The target is a TetR family transcriptional regulator from Actinomyces, or possibly one domain of it. The site is a helical surface where aromatic and aliphatic side chains sit beside charged ones, and the binder is a nanobody. All structures and outcomes here are model predictions, and none has been checked by experiment.

Target sequence: MERDEIIESIVSEYDLEAGFIGQLRMRRFDRAGARRISDAIRRISPEGDVFDIRMARHLYAIPILAYWQRERLPSGEQCDLDEFVDRLFEVCVHALGAP

Starting nanobody: QVQLVESGGGLVQAGGSLRLSCTASGYTGIFKIMAWYRQAPGKERELVAAIFFVGLAMYADSVKGRFTISRDNTKNTVSLQMDSLKPEDTAVYYCNAFRSARESGGRYHFWGQGTQVTVSS

In silico complex, binder last:
Amino acid sequence: MERDEIIESIVSEYDLEAGFIGQLRMRRFDRAGARRISDAIRRISPEGDVFDIRMARHLYAIPILAYWQRERLPSGEQCDLDEFVDRLFEVCVHALGAP
Amino acid sequence: QVQLVESGGGLVQAGGSLRLSCTASGYTGIFKIMAWYRQAPGKERELVAAIFFVGLAMYADSVKGRFTISRDNTKNTVSLQMDSLKPEDTAVYYCNAFRSARESGGRYHFWGQGTQVTVSS
């Protein structure tokens, strides 16, 4: 139940109008969306949930998907994105373990 | 004093192959992301391929199946194997490395000088 809510929260961030990833494609850094993603991943518990390797790989993909959009952002938001990517790596490693 | 040095560029006929290499010096840790960008005359710089320290790689749609990015963390080297080259791949290719600003005096991104790749038809 909680895992399904976390997954649905992350998937919703791909929505073209409301999601963090969608906003990046529109050249906007959604700071609230960045916080939602970080918080959702922090709620993942390796001991309490069963995640397959494909799911873990998708969660690690979020920082590189964000990185992929960097050059399209206004310069002022590029720093915000860099900080998000850096911090999200740390959050993902904590939640899923280092490979 | 992180420095990135690209090599392997040159002139090649369409259908041919090149292997680009980039070695980072001045840093003994592992970069979180290493990447190749390219910029053709009159165009914006575009991300071509990126690879995480754990080996997960992503590619631009235009190069999938033809280009392969790889990295050697012990040498801080990233490579781009470019096969089935097309004239549209002609560009200056730039190496990029990403690490925490806390470790690098406020900078996340480090860039090489670029290496020219020219694909003749």
């Amino acid at each position: 139940m909680e895992r399904d809510e976390i997954i649905e929260s992350i998937v919703s961030e791909y929505d073209l109008e409301a999601g963090f990833i969608g906003q990046l494609r529109m050249r906007r850094f959604d700071r609230a969306g960045a916080r939602r993603i970080s918080d959702a991943i922090r709620r993942i518990s390796p001991e309490g949930d069963v995640f397959d390797i494909r799911m873990a790989r998708h969660l690690y993909a979020i920082p590189i998907l964000a990185y992929w959009q960097r050059e399209r952002l206004p310069s002022g938001e590029q720093c915000d994105l860099d900080e998000f990517v850096d911090r999200l790596f740390e959050v993902c490693v904590h939640a899923l373990g280092a490979p | 004093q992180v420095q990135l040095v690209e090599s392997g560029g040159g002139l090649v006929q369409a259908g041919g192959s090149l292997r680009l290499s980039c070695t980072a010096s001045g840093y003994t840790g592992i970069f979180k992301i290493m990447a190749w960008y390219r910029q053709a005359p009159g165009k914006e710089r575009e991300l071509v391929a990126a690879i995480f320290f754990v080996g997960l790689a992503m590619y631009a749609d235009s190069v999938k199946g033809r280009f392969t990015i790889s990295r050697d963390n012990t040498k801080n080297t990233v490579s781009l194997q470019m096969d089935s080259l097309k004239p549209e791949d002609t560009a200056v290719y730039y190496c990029n490395a990403f690490r925490s600003a806390r470790e690098s005096g406020g900078r996340y991104h480090f860039w090489g000088q670029g290496t020219q790749v020219t694909v003749s038809s």

Residues are numbered sequentially along each chain, not by an antibody scheme. The site runs along the target's Leu59 to Glu71 and Asp82 to Leu96. Every mutation is in the nanobody, and each variant is built on and compared with the reference, the best design so far.

Which way does Met58→Asp, in CDR2, shift affinity?

Result: Neither way; predicted affinity is about unchanged. Methionine lies against the target's Ile64, Leu65 and Trp68, while the shorter aspartate reaches only Ile64. The other contacts seem dispensable, but the starting design remains the reference.

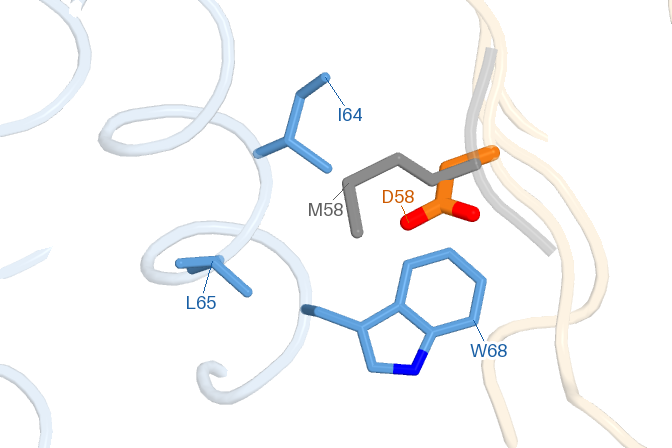
Met58→Asp beside target Ile64, Leu65 and Trp68, with the old side chain gray, the new one orange and the target's residues blue. The close-ups each come from a single predicted structure, whose polar contacts are dashed; the text counts only contacts that most of the models share.

Do Ile51→Gln, Phe98→Trp and Tyr108→Pro together strengthen, weaken or preserve binding?

Result: They weaken it, by this estimate. In the reference, Ile51 only grazes the target, while Phe98 and Tyr108 of CDR3 cover its surface around Asp82 and Asp86. The variant has no reliable placement, so the cause is unclear.

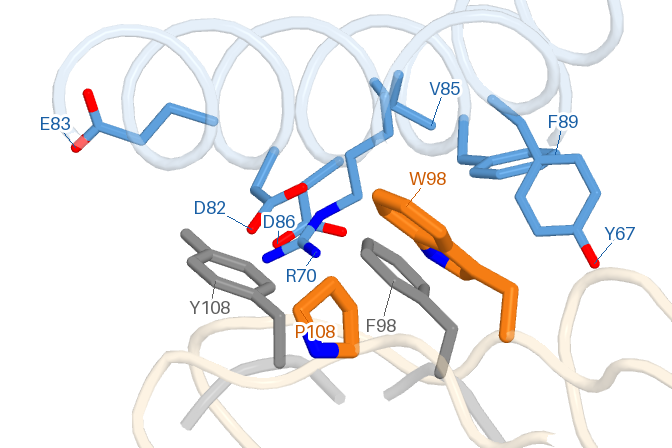
Phe98→Trp and Tyr108→Pro with target Tyr67, Asp82, Glu83, Val85 and Asp86.

Is the variant with Lys32→Arg, Asn96→Ser and Ser100→Asp an improvement or a regression?

Result: A large predicted regression. Lys32 in CDR1 and Ser100 in CDR3 both bond to the target's Asp86, and Asn96 hydrogen-bonds to its Tyr67. No convincing complex emerges. Asp100 could be repelled by Asp86, though its effect is not isolated.

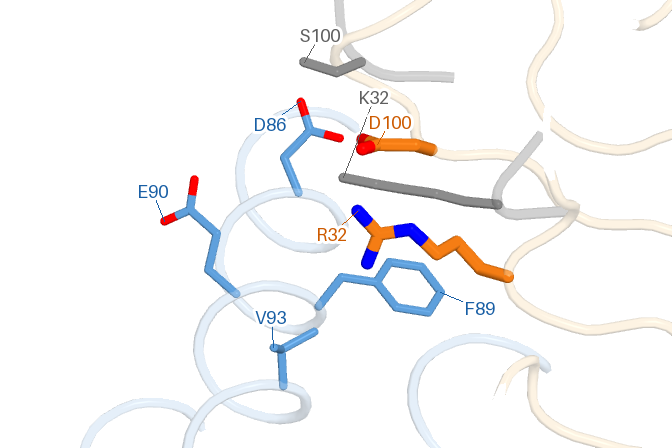
Lys32→Arg and Ser100→Asp near target Asp86, Phe89 and Glu90.

Is Phe98→Leu an upgrade for binding?

Result: No, it's a predicted downgrade. The phenylalanine spans the target's Tyr67, Asp82, Val85 and Asp86. Leucine's contacts are uncertain, but it is also hydrophobic, so the ring's broad, flat shape probably matters.

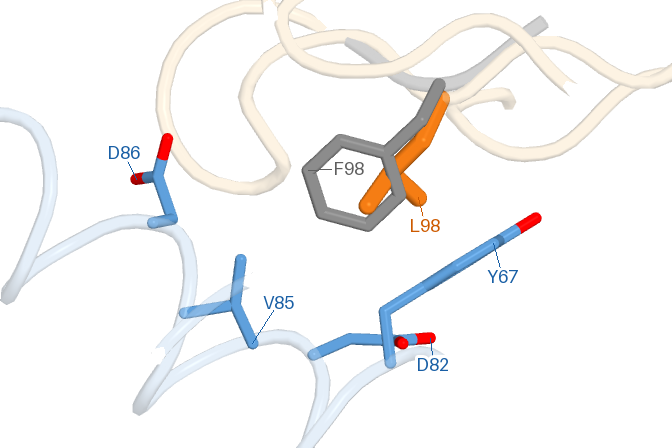
Phe98→Leu with target Tyr67, Asp82, Val85 and Asp86.

In which direction do Ala50→Pro, Phe52→Trp and Asn96→Phe move affinity?

Result: Neither; affinity likely stays put. In CDR2, Pro50 trades the target's Tyr67 for Ile64 and Trp68, and Trp52 adds Val85 to the old ring's hydrophobic contacts. Phe96 rests on Tyr67 in place of a hydrogen bond, and the nanobody's Tyr37 loses its own bond to that residue. Gains and losses may cancel.

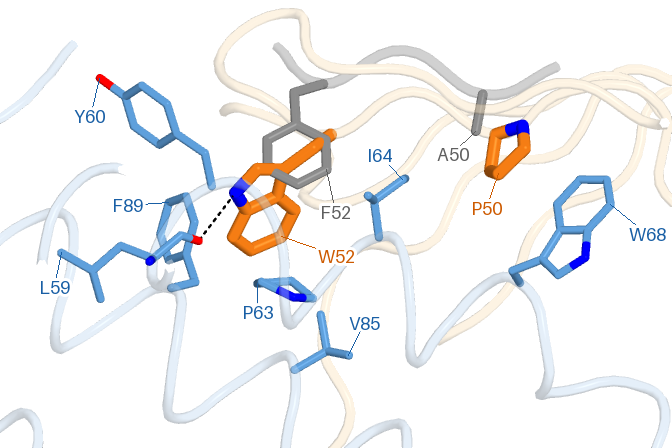
Phe52→Trp and Ala50→Pro with target Tyr60, Pro63, Ile64, Trp68, Val85 and Phe89.

What is the best estimate for binding with Ile33→Val, Ala50→Glu and Phe52→Trp?

Result: Much weaker, by this estimate, with no trustworthy pose. Ile33 and Ala50 both touch the target's Tyr67 in the reference. Trp52 was tolerated in other company, so suspicion falls on shortening the first or burying a charge at the second.

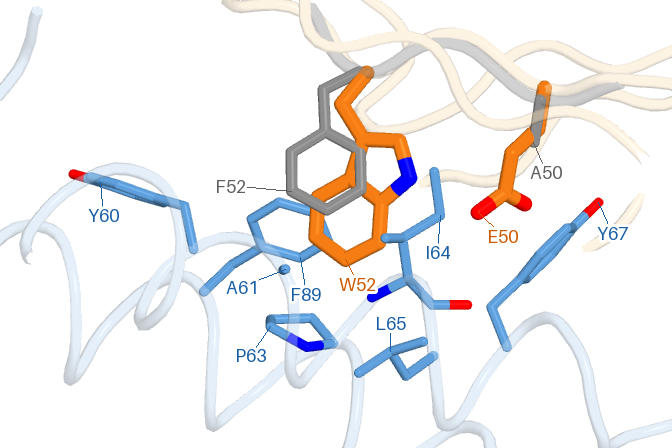
Phe52→Trp and Ala50→Glu, laid onto the reference's pose, near target Tyr60, Ile64, Tyr67 and Phe89.

Do Tyr59→Ile, Asn96→Met and His109→Trp make an improvement or a regression?

Result: A steep regression in the model. The nanobody's Tyr59 is peripheral, but Asn96 hydrogen-bonds to the target's Tyr67, and His109 in CDR3 to Arg70 and Asp82. Disturbing this polar network may be costly, though the new arrangement is unresolved.

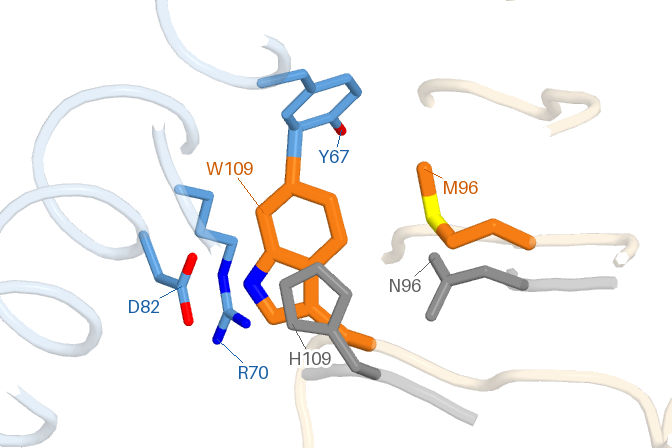
His109→Trp and Asn96→Met with target Tyr67, Arg70 and Asp82.

Is Tyr108→Phe an upgrade over the reference?

Result: No, it's a predicted sideways move. Either ring lies on the target's Asp82, Glu83 and Asp86, so the hydroxyl appears to add little.

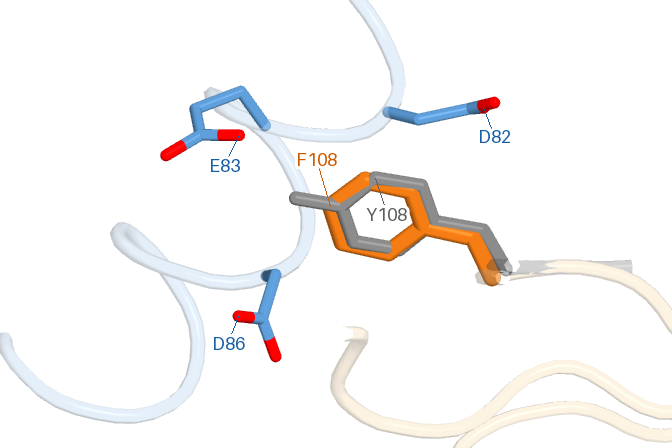
Tyr108→Phe against target Asp82, Glu83 and Asp86.

Which way does affinity go with Leu56→Glu, Ser100→Asp and Arg102→His?

Result: Downward; affinity likely drops. Leu56 in CDR2 only brushes the target, but Ser100 hydrogen-bonds to its Asp86, and Arg102 forms salt bridges with Asp86 and Glu90. The variant cannot be placed with confidence; a more negative CDR3 plausibly suits this acidic patch poorly.

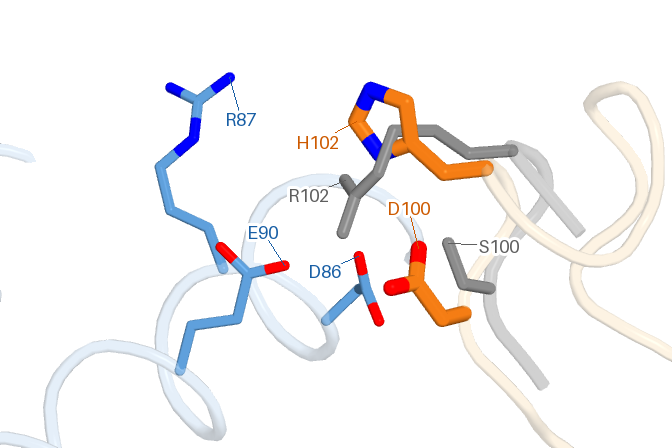
Ser100→Asp and Arg102→His near target Asp86, Arg87 and Glu90.

Does Tyr108→Lys strengthen, weaken or preserve binding?

Result: It weakens it, by this estimate. Lysine might seem a natural partner for the target's Asp82, Glu83 and Asp86, yet no dependable pose appears. Since phenylalanine is tolerated here, ring packing probably counts for more than charge.

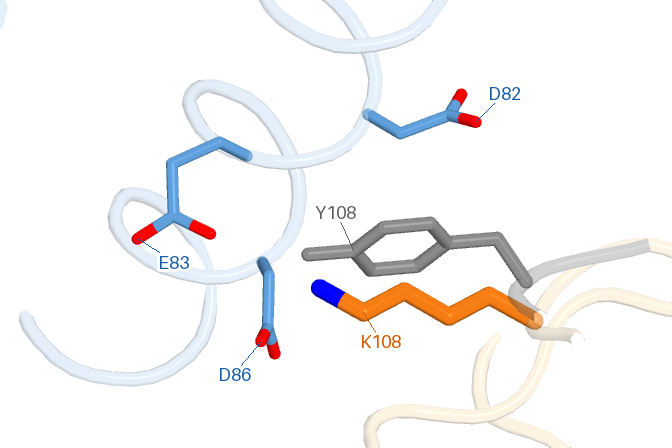
Tyr108→Lys near target Asp82, Glu83 and Asp86.

Is combining Lys32→Leu, Met58→Asp and Tyr108→Phe an improvement or a regression?

Result: A predicted regression, with the binding geometry uncertain. The latter two mutations were each neutral alone. That points to leucine replacing Lys32 beside the target's Asp86 and Phe89, or to an effect of the combination.

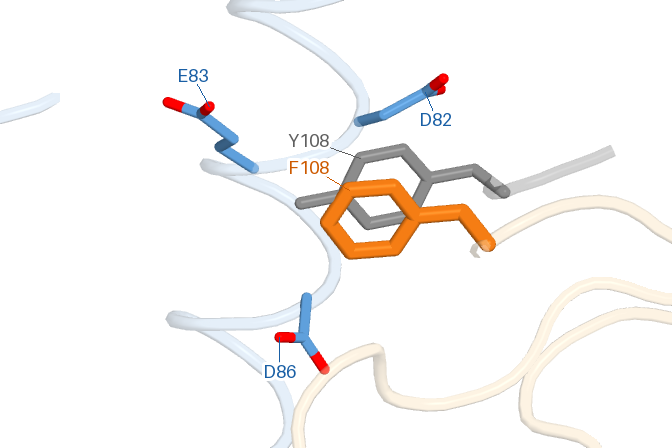
Tyr108→Phe near target Asp82, Glu83 and Asp86.

Is Lys32→Gly an upgrade for binding?

Result: Yes, it's a predicted upgrade, and it becomes the reference. Glycine gives up lysine's salt bridge and hydrogen bond to the target's Asp86 and only skims Phe89. Meanwhile, the nanobody's Ser100 backbone bonds to Asp86, and its Phe53 reaches the target's Cys92. Removing the lysine may let the loops settle better.

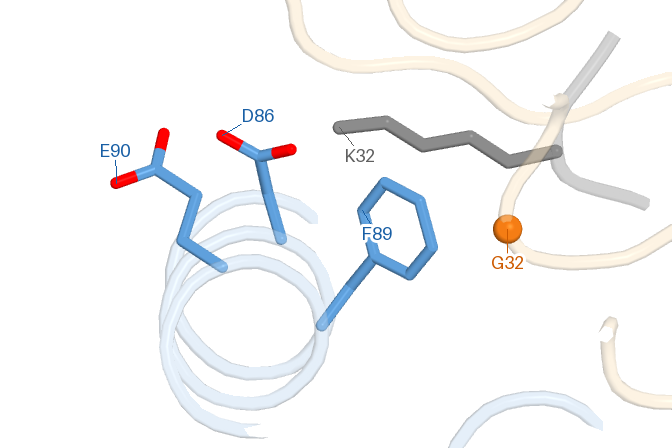
Lys32→Gly with target Asp86, Phe89 and Glu90.

In which direction does Met58→Tyr shift affinity?

Result: Downward; affinity likely falls. Tyrosine keeps methionine's contacts with the target's Ile64, Leu65 and Trp68. However, the nanobody's Ala50 and Leu56 lose touch with Trp68 and Ala61 respectively, and the Ser100 backbone bond disappears. The bulky ring may nudge the binder out of position.

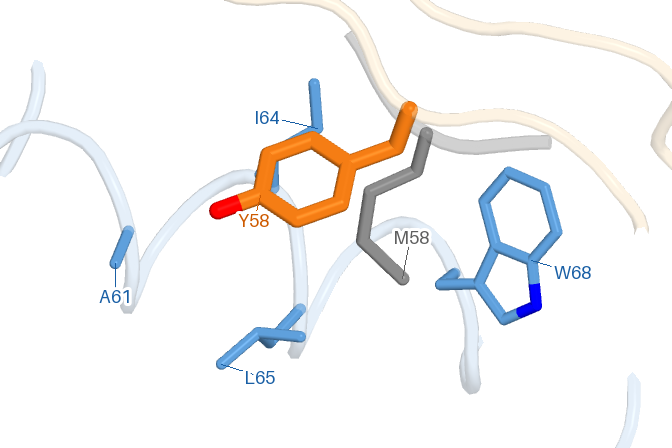
Met58→Tyr with target Ala61, Ile64, Leu65 and Trp68.

Would Met58→Ile, Asn96→Leu and Phe98→Leu strengthen, weaken or preserve binding?

Result: They weaken it greatly, by this estimate, and leave no credible pose. Leu98 was already unfavorable alone. Losing Asn96's hydrogen bond to the target's Tyr67, or reshaping the contact with Ile64 at position 58, may add to the cost.

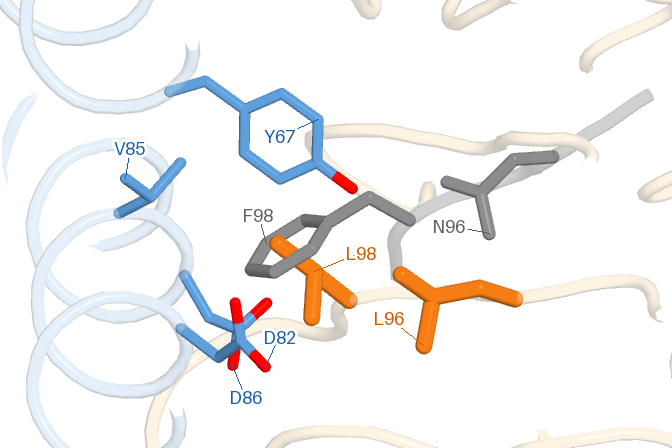
Phe98→Leu and Asn96→Leu near target Tyr67, Asp82, Val85 and Asp86.

Is the variant with Gly32→Thr, Ile33→Thr and Ala101→Ser an improvement or a regression?

Result: A major computed regression. Gly32 and Ala101 scarcely meet the target, whereas Ile33 rests on its Tyr67. A smaller, polar threonine may serve that ring poorly, but the variant's contacts are too uncertain to tell.

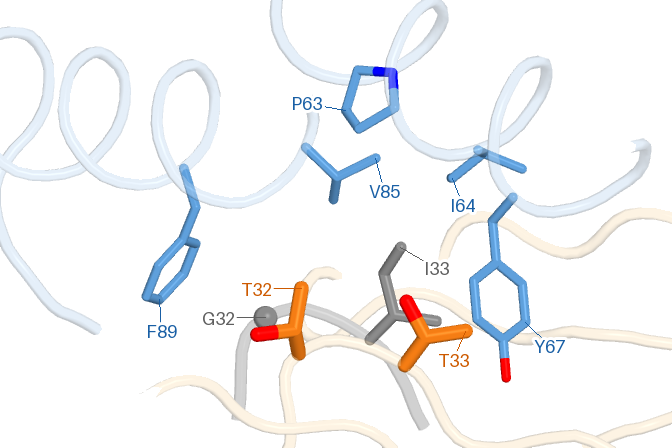
Ile33→Thr and Gly32→Thr near target Ile64, Tyr67 and Phe89.

Are Phe31→Leu, Phe52→Asn and Leu56→Ile an upgrade together?

Result: No, the prediction is a sideways move. Asn52 replaces packing on the target's Tyr60, Pro63 and Cys92 with a hydrogen bond to Tyr60's backbone. Ile56 keeps only Tyr60, the nanobody's Ile33 picks up Ile64, and Leu31 makes no lasting contact. Position 52 apparently can do without a ring.

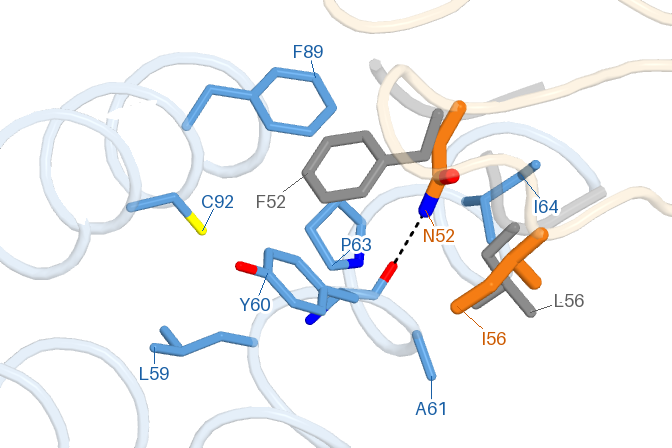
Phe52→Asn and Leu56→Ile with target Tyr60, Ala61, Pro63, Ile64 and Cys92.

Which way does Asn96→Arg move affinity?

Result: Sharply downward, according to the model, which finds no secure placement. Asparagine hydrogen-bonds to the target's Tyr67, and phenylalanine was tolerated in one combination. The trouble may therefore be arginine's length and charge, with the target's Arg70 nearby.

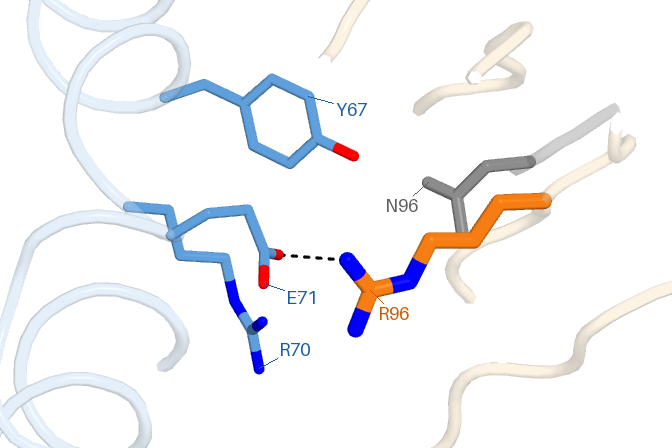
Asn96→Arg near target Tyr67, Arg70 and Glu71.

Do Gly32→Trp, Phe52→Ser and Val54→Trp strengthen, weaken or preserve binding?

Result: They strengthen it greatly, by this estimate, and the variant becomes the reference. Where glycine hardly reached the target, Trp32 hydrogen-bonds to Asp86 and lies across Phe89, Glu90 and Val93. In CDR2, Trp54 extends valine's contact with Tyr60 to the target's Phe89, Val93 and Leu96. Ser52 gives up the old ring's contacts and touches Phe89, perhaps making room for the tryptophans. Together they cover more hydrophobic surface, though no single mutation can take the credit.

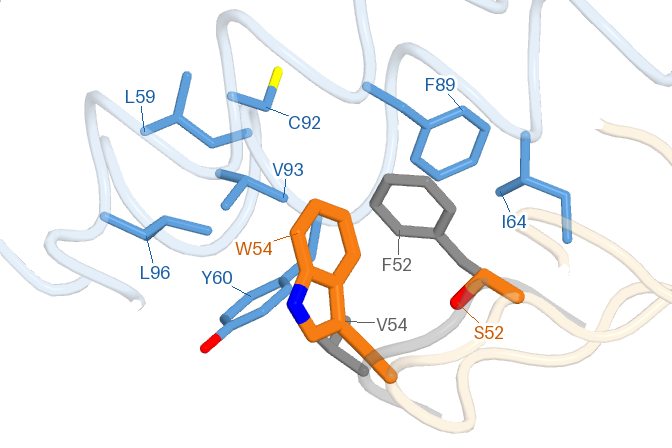
Val54→Trp and Phe52→Ser with target Tyr60, Phe89, Cys92, Val93 and Leu96.

This is the best design overall, differing from the start by Lys32→Trp, Phe52→Ser and Val54→Trp. It is predicted to bind far better than the starting nanobody, with moderate confidence in the modelled interface.

Final nanobody: QVQLVESGGGLVQAGGSLRLSCTASGYTGIFWIMAWYRQAPGKERELVAAISFWGLAMYADSVKGRFTISRDNTKNTVSLQMDSLKPEDTAVYYCNAFRSARESGGRYHFWGQGTQVTVSS

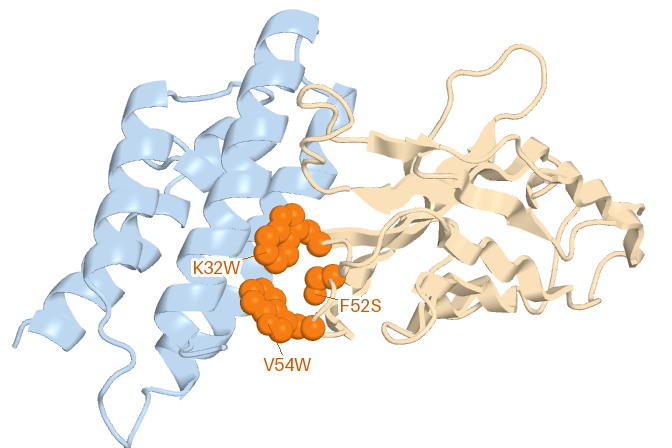
The final complex, with the target pale blue, the binder pale orange and the side chains that differ from the start as orange spheres.

The predictions favor broad aromatic coverage of the target's Tyr60, Phe89, Val93 and Leu96, supplied by tryptophans at nanobody positions 32 and 54 in combination with a small residue at 52. They also favor keeping the target's Tyr67 enclosed by hydrophobic Ile33, small Ala50 and hydrogen-bonding Tyr37 and Asn96. Along the acidic stretch from the target's Asp82 to Asp86, the preferred residues are phenylalanine at 98 and tyrosine or phenylalanine at 108, with His109 retained to bond to Arg70 and Asp82.

The predictions argue against leucine at 98, tyrosine at 58, arginine at 96 and lysine at 108 and, less directly, against aspartate at 100. Although much of this site is acidic, well-placed rings appear to suit it better than added positive charge.